The binder, a nanobody, covers a surface of strands and adjoining loops on an SH3 domain-containing protein from Alphaproteobacteria, where hydrophobic side chains lie among arginines. Every structure and binding effect described here is computed rather than measured.

Target: MTGRSIAETARVTAAWTASYTPALRVARGERLSAGGTDPDNPGWRWCVNAEGLGGWLPEGLVVEGRASMAFDSVELTVRAGDLVTLLETHAGWWLCRHADGCVGWVPDANLARTG

Starting binder: EVQLQASGGGLVQAGGSLRLSCAASGRTSSTLIMAWFRQAPGKEREFVTAIFWADGSASYTDSVKGRFTISRDNAKNTVYLEMNSLKPEDTAVYYCATSPFFISLDDPEPDDWQYWGQGTQVTVSS

Computed backbone of the complex, before any changes:
């Protein structure tokens, strides 16, 4: 019998506070100004929407000034010792669900797999 | 690419129940979120519910909370929508959709979803 694995859990090893409020959320096809990168977070590009709100998007998501896919850049604020469920990963970050039901990005460096 | 097949629609009386299925095939490892949308005649397609594939957690629009339940079967790559206490206002074509990336589920826009199934008609008679 073939099926998907149960989602992994991780423990927060060092606190993380969400970097931006409100977080940049982009619609598919949305016009964006692409900015620079951060050498400490390769694979992400700073982008700004028409209202002036900025956020980090996956490198390559913006093509010819428009989002090729929808994306939500919201981060979680978490404390050391919290348990999270790992949902997806990109470029050194994990999309996580916290025990309170909130979903958002957390740096891989702040997490350790349980098990 | 992902193919989605929705099924299970039909005609029921108000207060009745139906179960819809959405089977995914193709590159199913690149699905993150599965959703149901619905479209009544003359209206825009609207969000109903979604489920994260990885952990099975779900989100619902207010008008269906407590009546509809979304679930997934990992072995069959299928999501289900169990609809109870159906009302005439639930009459619509129901579509399943998927997103490979994280997108906000706070009033999701249909145009943000990458892959769509064909619709299945649900008709609730009074």

Numbering runs sequentially along each chain, with no antibody scheme. At the outset, the binder's CDR1 meets target Arg4, and CDR2 lies against target Thr85, Leu87 and Arg97. CDR3 follows the target loop from Met69 to Val74 and also reaches target Ala27 and Arg28. Each step mutates the parent, meaning the best design so far.

## Step 1: Phe101→Leu

It would seem that Phe101→Leu leaves predicted affinity for the target far higher. Both side chains pack from CDR3 against target Met69 and Phe71, so the contacts alone do not explain the gain. Leucine may fit this hydrophobic spot more easily than a rigid ring. The mutation is carried forward.

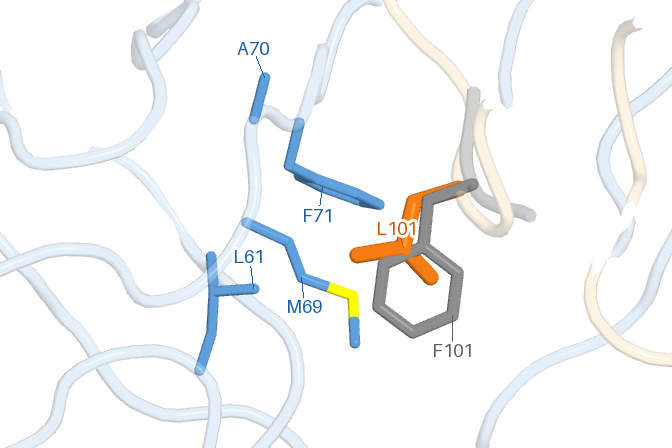
Phe101→Leu, with the old side chain in gray, the new one in orange, and target Leu61, Met69, Ala70 and Phe71 in blue. Each close-up shows one of several predicted models, with close polar atoms joined by dashes; a bond that most other predictions lack is treated as absent in the text.

## Step 2: Leu101→Gly

Leu101→Gly gives what is predicted to be a far poorer binder than the parent. Leucine rests on target Met69 and Phe71, whereas the glycine variant cannot be placed reliably. Removing the side chain probably both empties this spot and loosens CDR3.

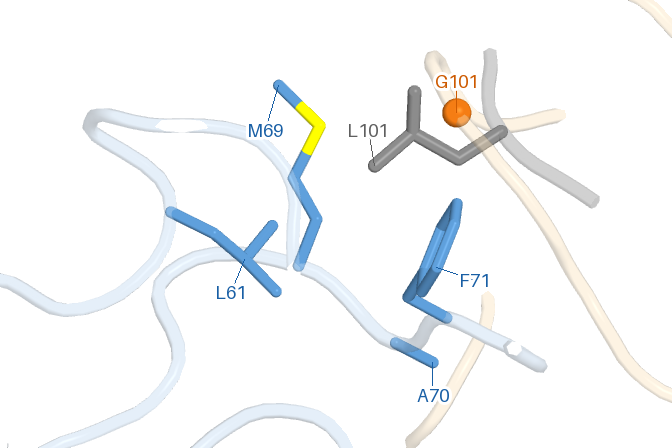
Leu101→Gly laid onto the parent's pose, near target Met69 and Phe71.

## Step 3: Pro100→Trp

Pro100→Trp is expected to strongly disfavor complex formation. The CDR3 proline lies against target Met69, and with tryptophan no convincing complex emerges. The indole may be too bulky, or the loop may need proline's restricted backbone.

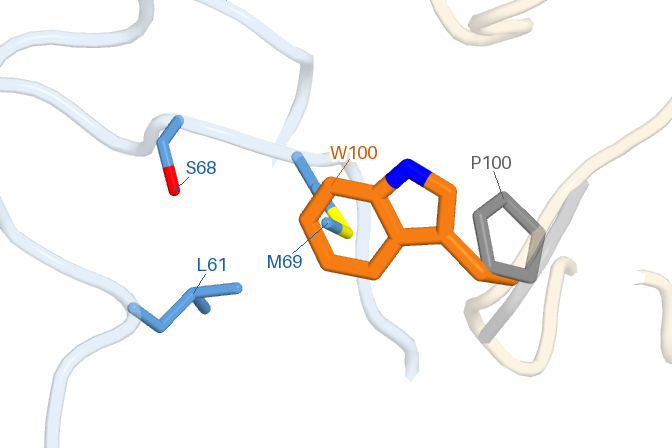
Pro100→Trp overlaid on the parent's pose, beside target Leu61, Ser68 and Met69.

## Step 4: Asp55→Asn

The takeaway for Asp55→Asn is that predicted binding deteriorates sharply. In CDR2, aspartate touches target Thr85 and Leu87 and forms a salt bridge with Arg97. Asparagine is nearly the same size but neutral, and the variant's placement is uncertain, which suggests that the charge matters.

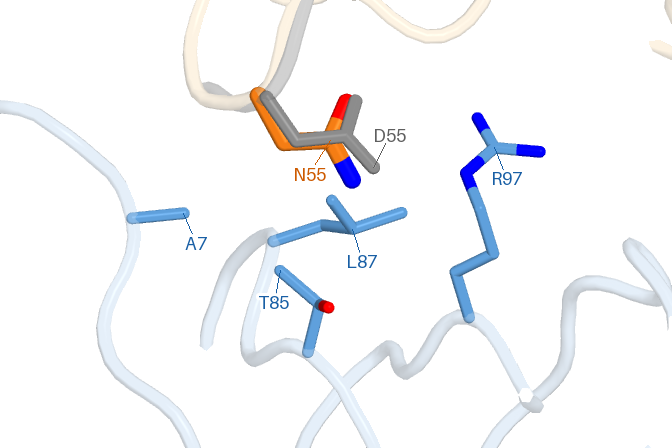
Asp55→Asn laid onto the parent's pose, with target Thr85, Leu87 and Arg97.

## Step 5: Ser104→Tyr

Swap in Ser104→Tyr and the nanobody ends up a much weaker binder in the prediction. The small CDR3 serine sits against target Arg25, while the tyrosine variant has no dependable bound arrangement. There may be too little room for a ring.

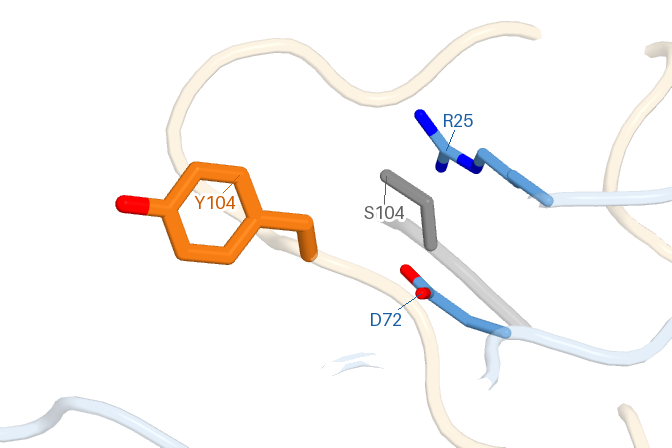
Ser104→Tyr near target Arg25 and Asp72.

## Step 6: Asp111→Tyr

In the Asp111→Tyr variant, the modelled interaction with the target is greatly weakened. The parent's CDR3 aspartate hydrogen-bonds through its backbone to target Arg28, but the variant's contacts cannot be trusted. The short acidic side chain may help position that backbone near the positive arginine.

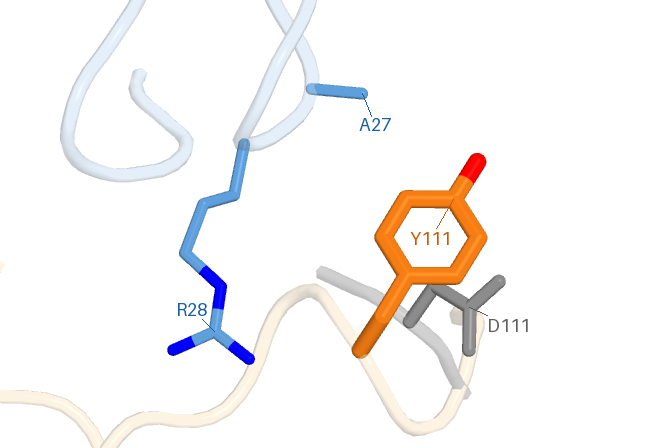
Asp111→Tyr beside target Ala27 and Arg28.

## Step 7: Phe102→Val

Phe102→Val appears to leave computed affinity far lower. This CDR3 phenylalanine pairs its backbone with that of target Asp72 and nestles against Asp72, Val74, Leu95 and Val103. Valine yields no well-defined complex, plausibly because it is too short to span this largely hydrophobic patch.

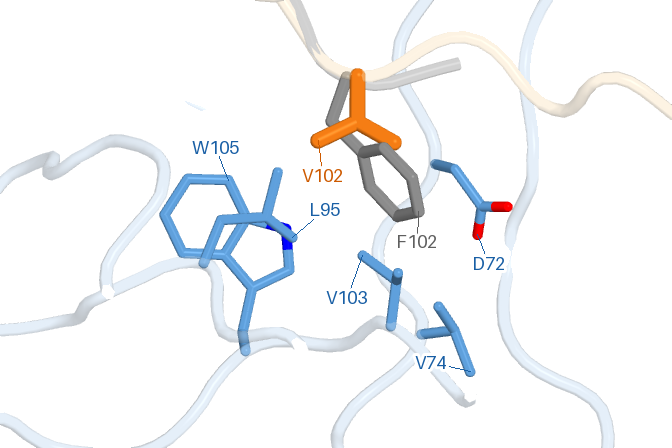
Phe102→Val among target Asp72, Val74, Leu95, Val103 and Trp105.

## Step 8: Phe102→Ile

With Phe102→Ile, the binder is expected to be far poorer than the parent. Isoleucine is larger than valine, yet the ring's packing on target Val74, Leu95 and Val103 again gives way to an uncertain interface. Hydrophobicity alone seems insufficient: the site may need a flat ring, or the loop may tolerate β-branching badly.

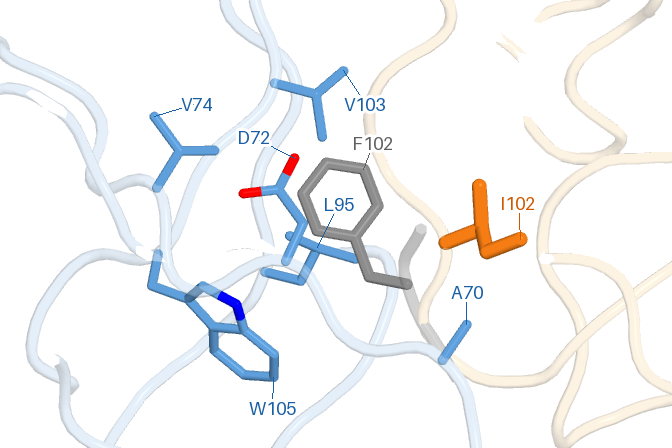
Phe102→Ile among target Asp72, Val74, Leu95, Val103 and Trp105.

## Step 9: Asp111→Glu

Asp111→Glu is predicted to disfavor complex formation. The backbone hydrogen bond to target Arg28 fades to a glancing contact. The loss is milder than with tyrosine, so keeping the charge may help, but side-chain length apparently matters too.

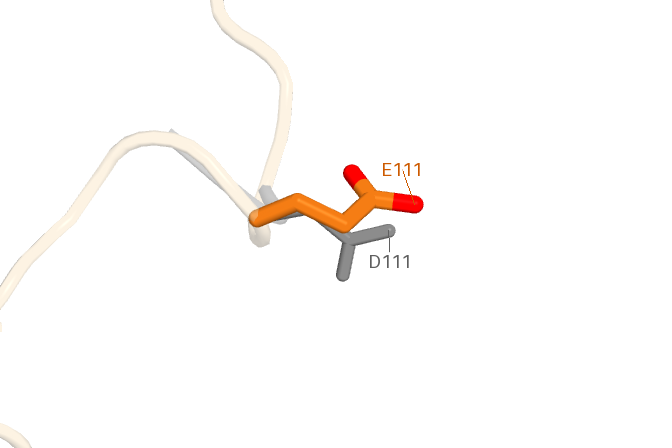
Asp111→Glu, with no target residue close enough to draw.

## Step 10: Ser29→Tyr

For Ser29→Tyr, the upshot is that computed binding deteriorates steeply. This CDR1 serine only grazes target Arg4, yet the tyrosine variant finds no reliable position on the target. So faint a contact does not explain the loss, though added bulk could disturb the loop.

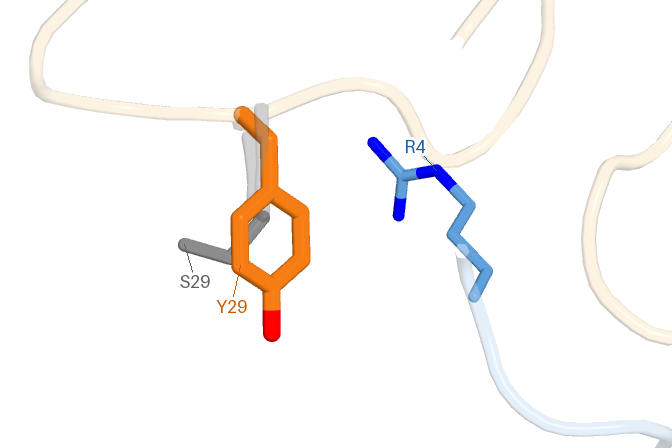
Ser29→Tyr superimposed on the parent's pose, near target Arg4.

## Step 11: Ser99→Gln

Introduce Ser99→Gln and the result is a stronger predicted binder. Serine at this CDR3 position has no lasting contact with the target, while the longer glutamine hydrogen-bonds to the backbone of target Ala70. Binder Asp111 loses its backbone bond to target Arg28, but the exchange appears worthwhile. Gln99 joins Leu101 in the parent.

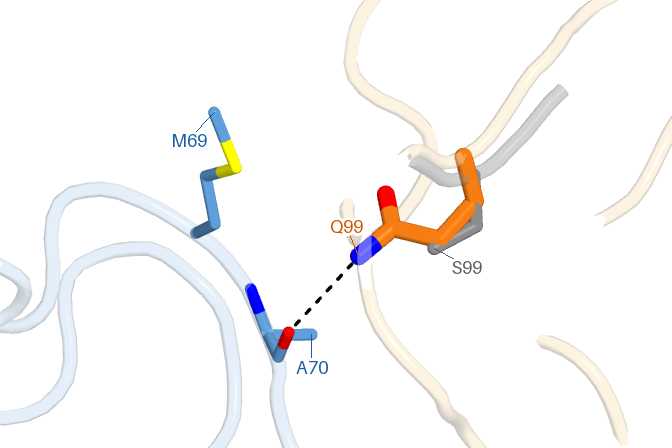
Ser99→Gln next to target Met69 and Ala70.

## Step 12: Leu32→Phe

In the Leu32→Phe variant, the computed interaction is much weaker. The parent's CDR1 leucine leans on target Glu88, in a strand, and phenylalanine leaves the binding geometry unresolved. The broader ring may crowd that strand or the neighboring binder loops.

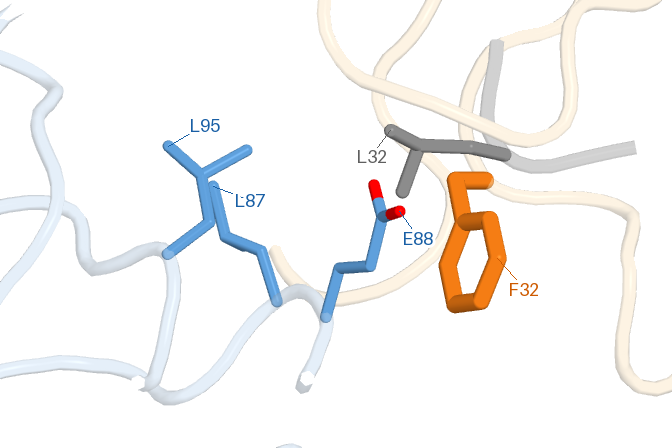
Leu32→Phe with target Leu87, Glu88 and Leu95.

## Step 13: Gln114→Phe

It would seem that Gln114→Phe leaves predicted affinity about where it is. The ring keeps this CDR3 position's contact with target Met69 and adds packing against target Arg28. The extra contact brings no evident benefit, and the parent keeps glutamine.

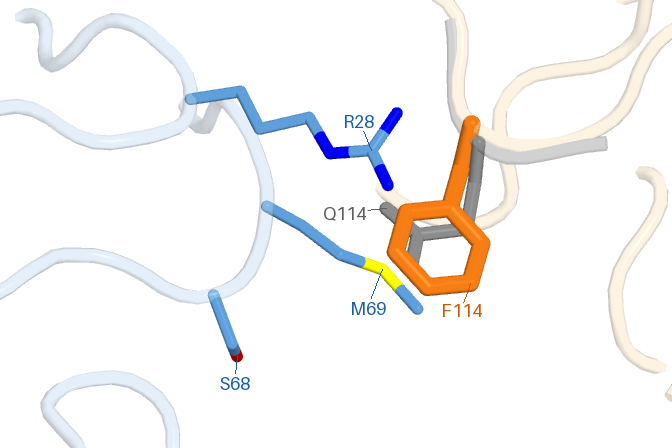
Gln114→Phe near target Arg28, Ser68 and Met69.

## Step 14: Ser57→Thr

Ser57→Thr yields a binder expected to be on par with the parent. In CDR2, serine's hydrogen bond to target Arg97 is replaced by packing against the same residue. The loss and gain may roughly cancel, and the mutation is not kept.

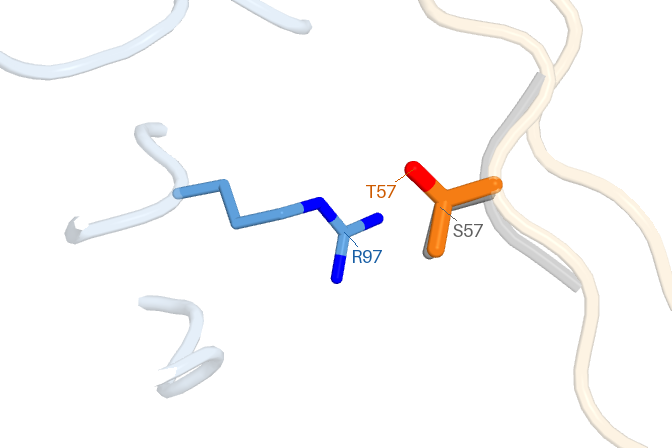
Ser57→Thr beside target Arg97.

## Step 15: Ala54→Ile

Ala54→Ile is predicted to leave complex formation essentially unaffected. The CDR2 alanine touches target Leu87 and shares a backbone hydrogen bond with target Ala7. Isoleucine packs against both but lacks that bond. Binder Leu32 also loses contact with target Glu88, and framework Asn74 loses its hydrogen bond to the backbone of target Arg4. The new packing may only offset these losses, and alanine stays.

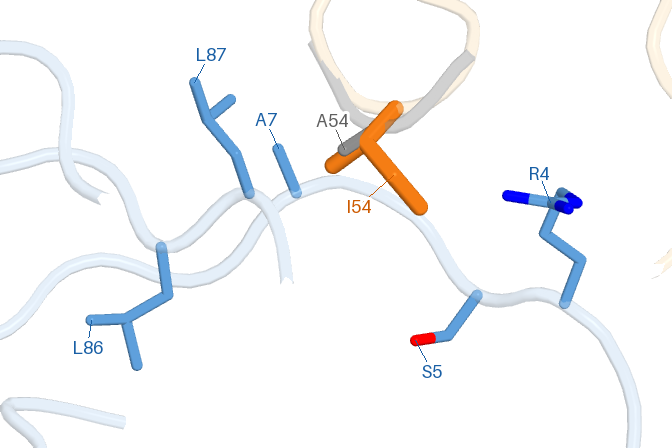
Ala54→Ile with target Arg4, Ala7 and Leu87.

## Step 16: Ala54→Thr

The takeaway for Ala54→Thr is that modelled binding holds steady. Threonine retains alanine's contacts, adds packing on target Ala7 and hydrogen-bonds to the backbone of target Leu87. Elsewhere, the backbone of binder Gln114 gains a bond to target Arg28, while binder Leu32 and Asp55 come away from target Glu88 and Thr85, respectively. These shifts seem to balance, and the parent is unchanged.

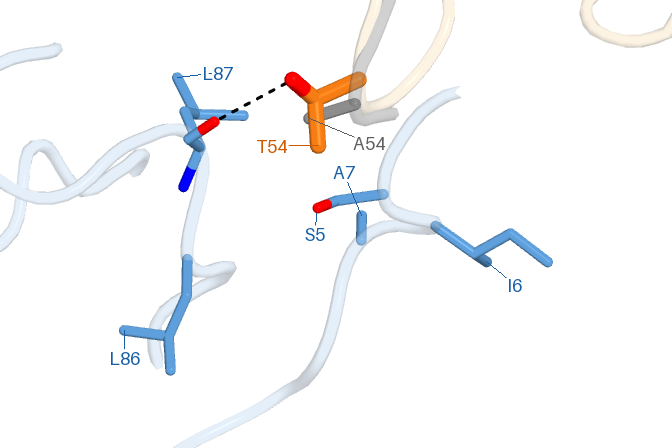
Ala54→Thr with target Ala7, Leu86 and Leu87.

## Step 17: Ser57→Val

Swap in Ser57→Val and the nanobody is predicted to end up a stronger binder. Valine trades serine's hydrogen bond to target Arg97 for packing, as the similarly shaped threonine does, so the contacts do not explain why only valine helps. A fully nonpolar side chain may better suit the aliphatic part of arginine, with no hydroxyl to desolvate. Val57 is carried forward.

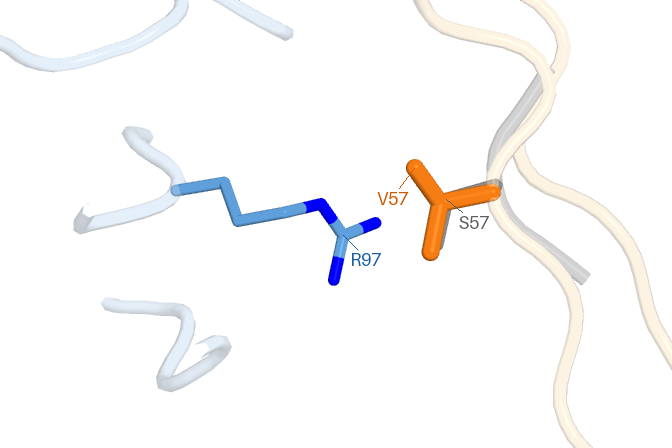
Ser57→Val beside target Arg97.

## Step 18: Thr31→Ile

In the Thr31→Ile variant, the predicted interaction is preserved at about the parent's level. Neither side chain at this CDR1 position steadily engages the target, although threonine bonds to target Arg4 in the starting design. Binder Leu32 gains packing on target Leu95, and binder Ala54 and Arg72 gain hydrogen bonds to the backbones of target Ile6 and Arg4, respectively. No net benefit follows, and threonine stays.

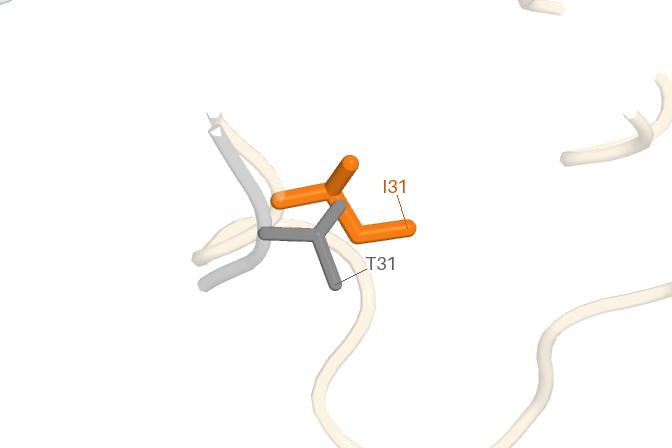
Thr31→Ile, with no target residue near enough to show.

## What this target wants

The best design carries Ser57→Val + Ser99→Gln + Phe101→Leu. It is predicted to bind far better than the starting nanobody, with a confidently modelled interface.

Final binder: EVQLQASGGGLVQAGGSLRLSCAASGRTSSTLIMAWFRQAPGKEREFVTAIFWADGVASYTDSVKGRFTISRDNAKNTVYLEMNSLKPEDTAVYYCATQPLFISLDDPEPDDWQYWGQGTQVTVSS

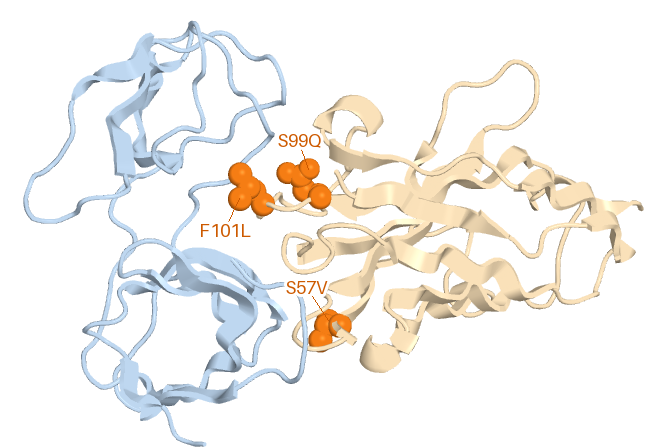
The whole final complex, with the target in pale blue, the binder in pale orange and the side chains that differ from the start as orange spheres.

The predictions favor a closely fitted, hydrophobic CDR3: Pro100 on target Met69, leucine at binder position 101 on target Met69 and Phe71, and phenylalanine at 102 across target Val74, Leu95 and Val103. Alongside these, they favor glutamine at 99, which reaches the backbone of target Ala70, and aspartate at 111. In CDR2, they favor meeting target Arg97 with both a negative charge at 55 and nonpolar valine at 57.

The changes to avoid, by these predictions, are large aromatics at binder positions 29, 32, 100, 104 and 111, glycine at 101, β-branched replacements at 102, a longer acid at 111 and loss of the charge at 55. Binder positions 31, 54 and 114 tolerate the mutations tried, but the added contacts do not raise predicted affinity.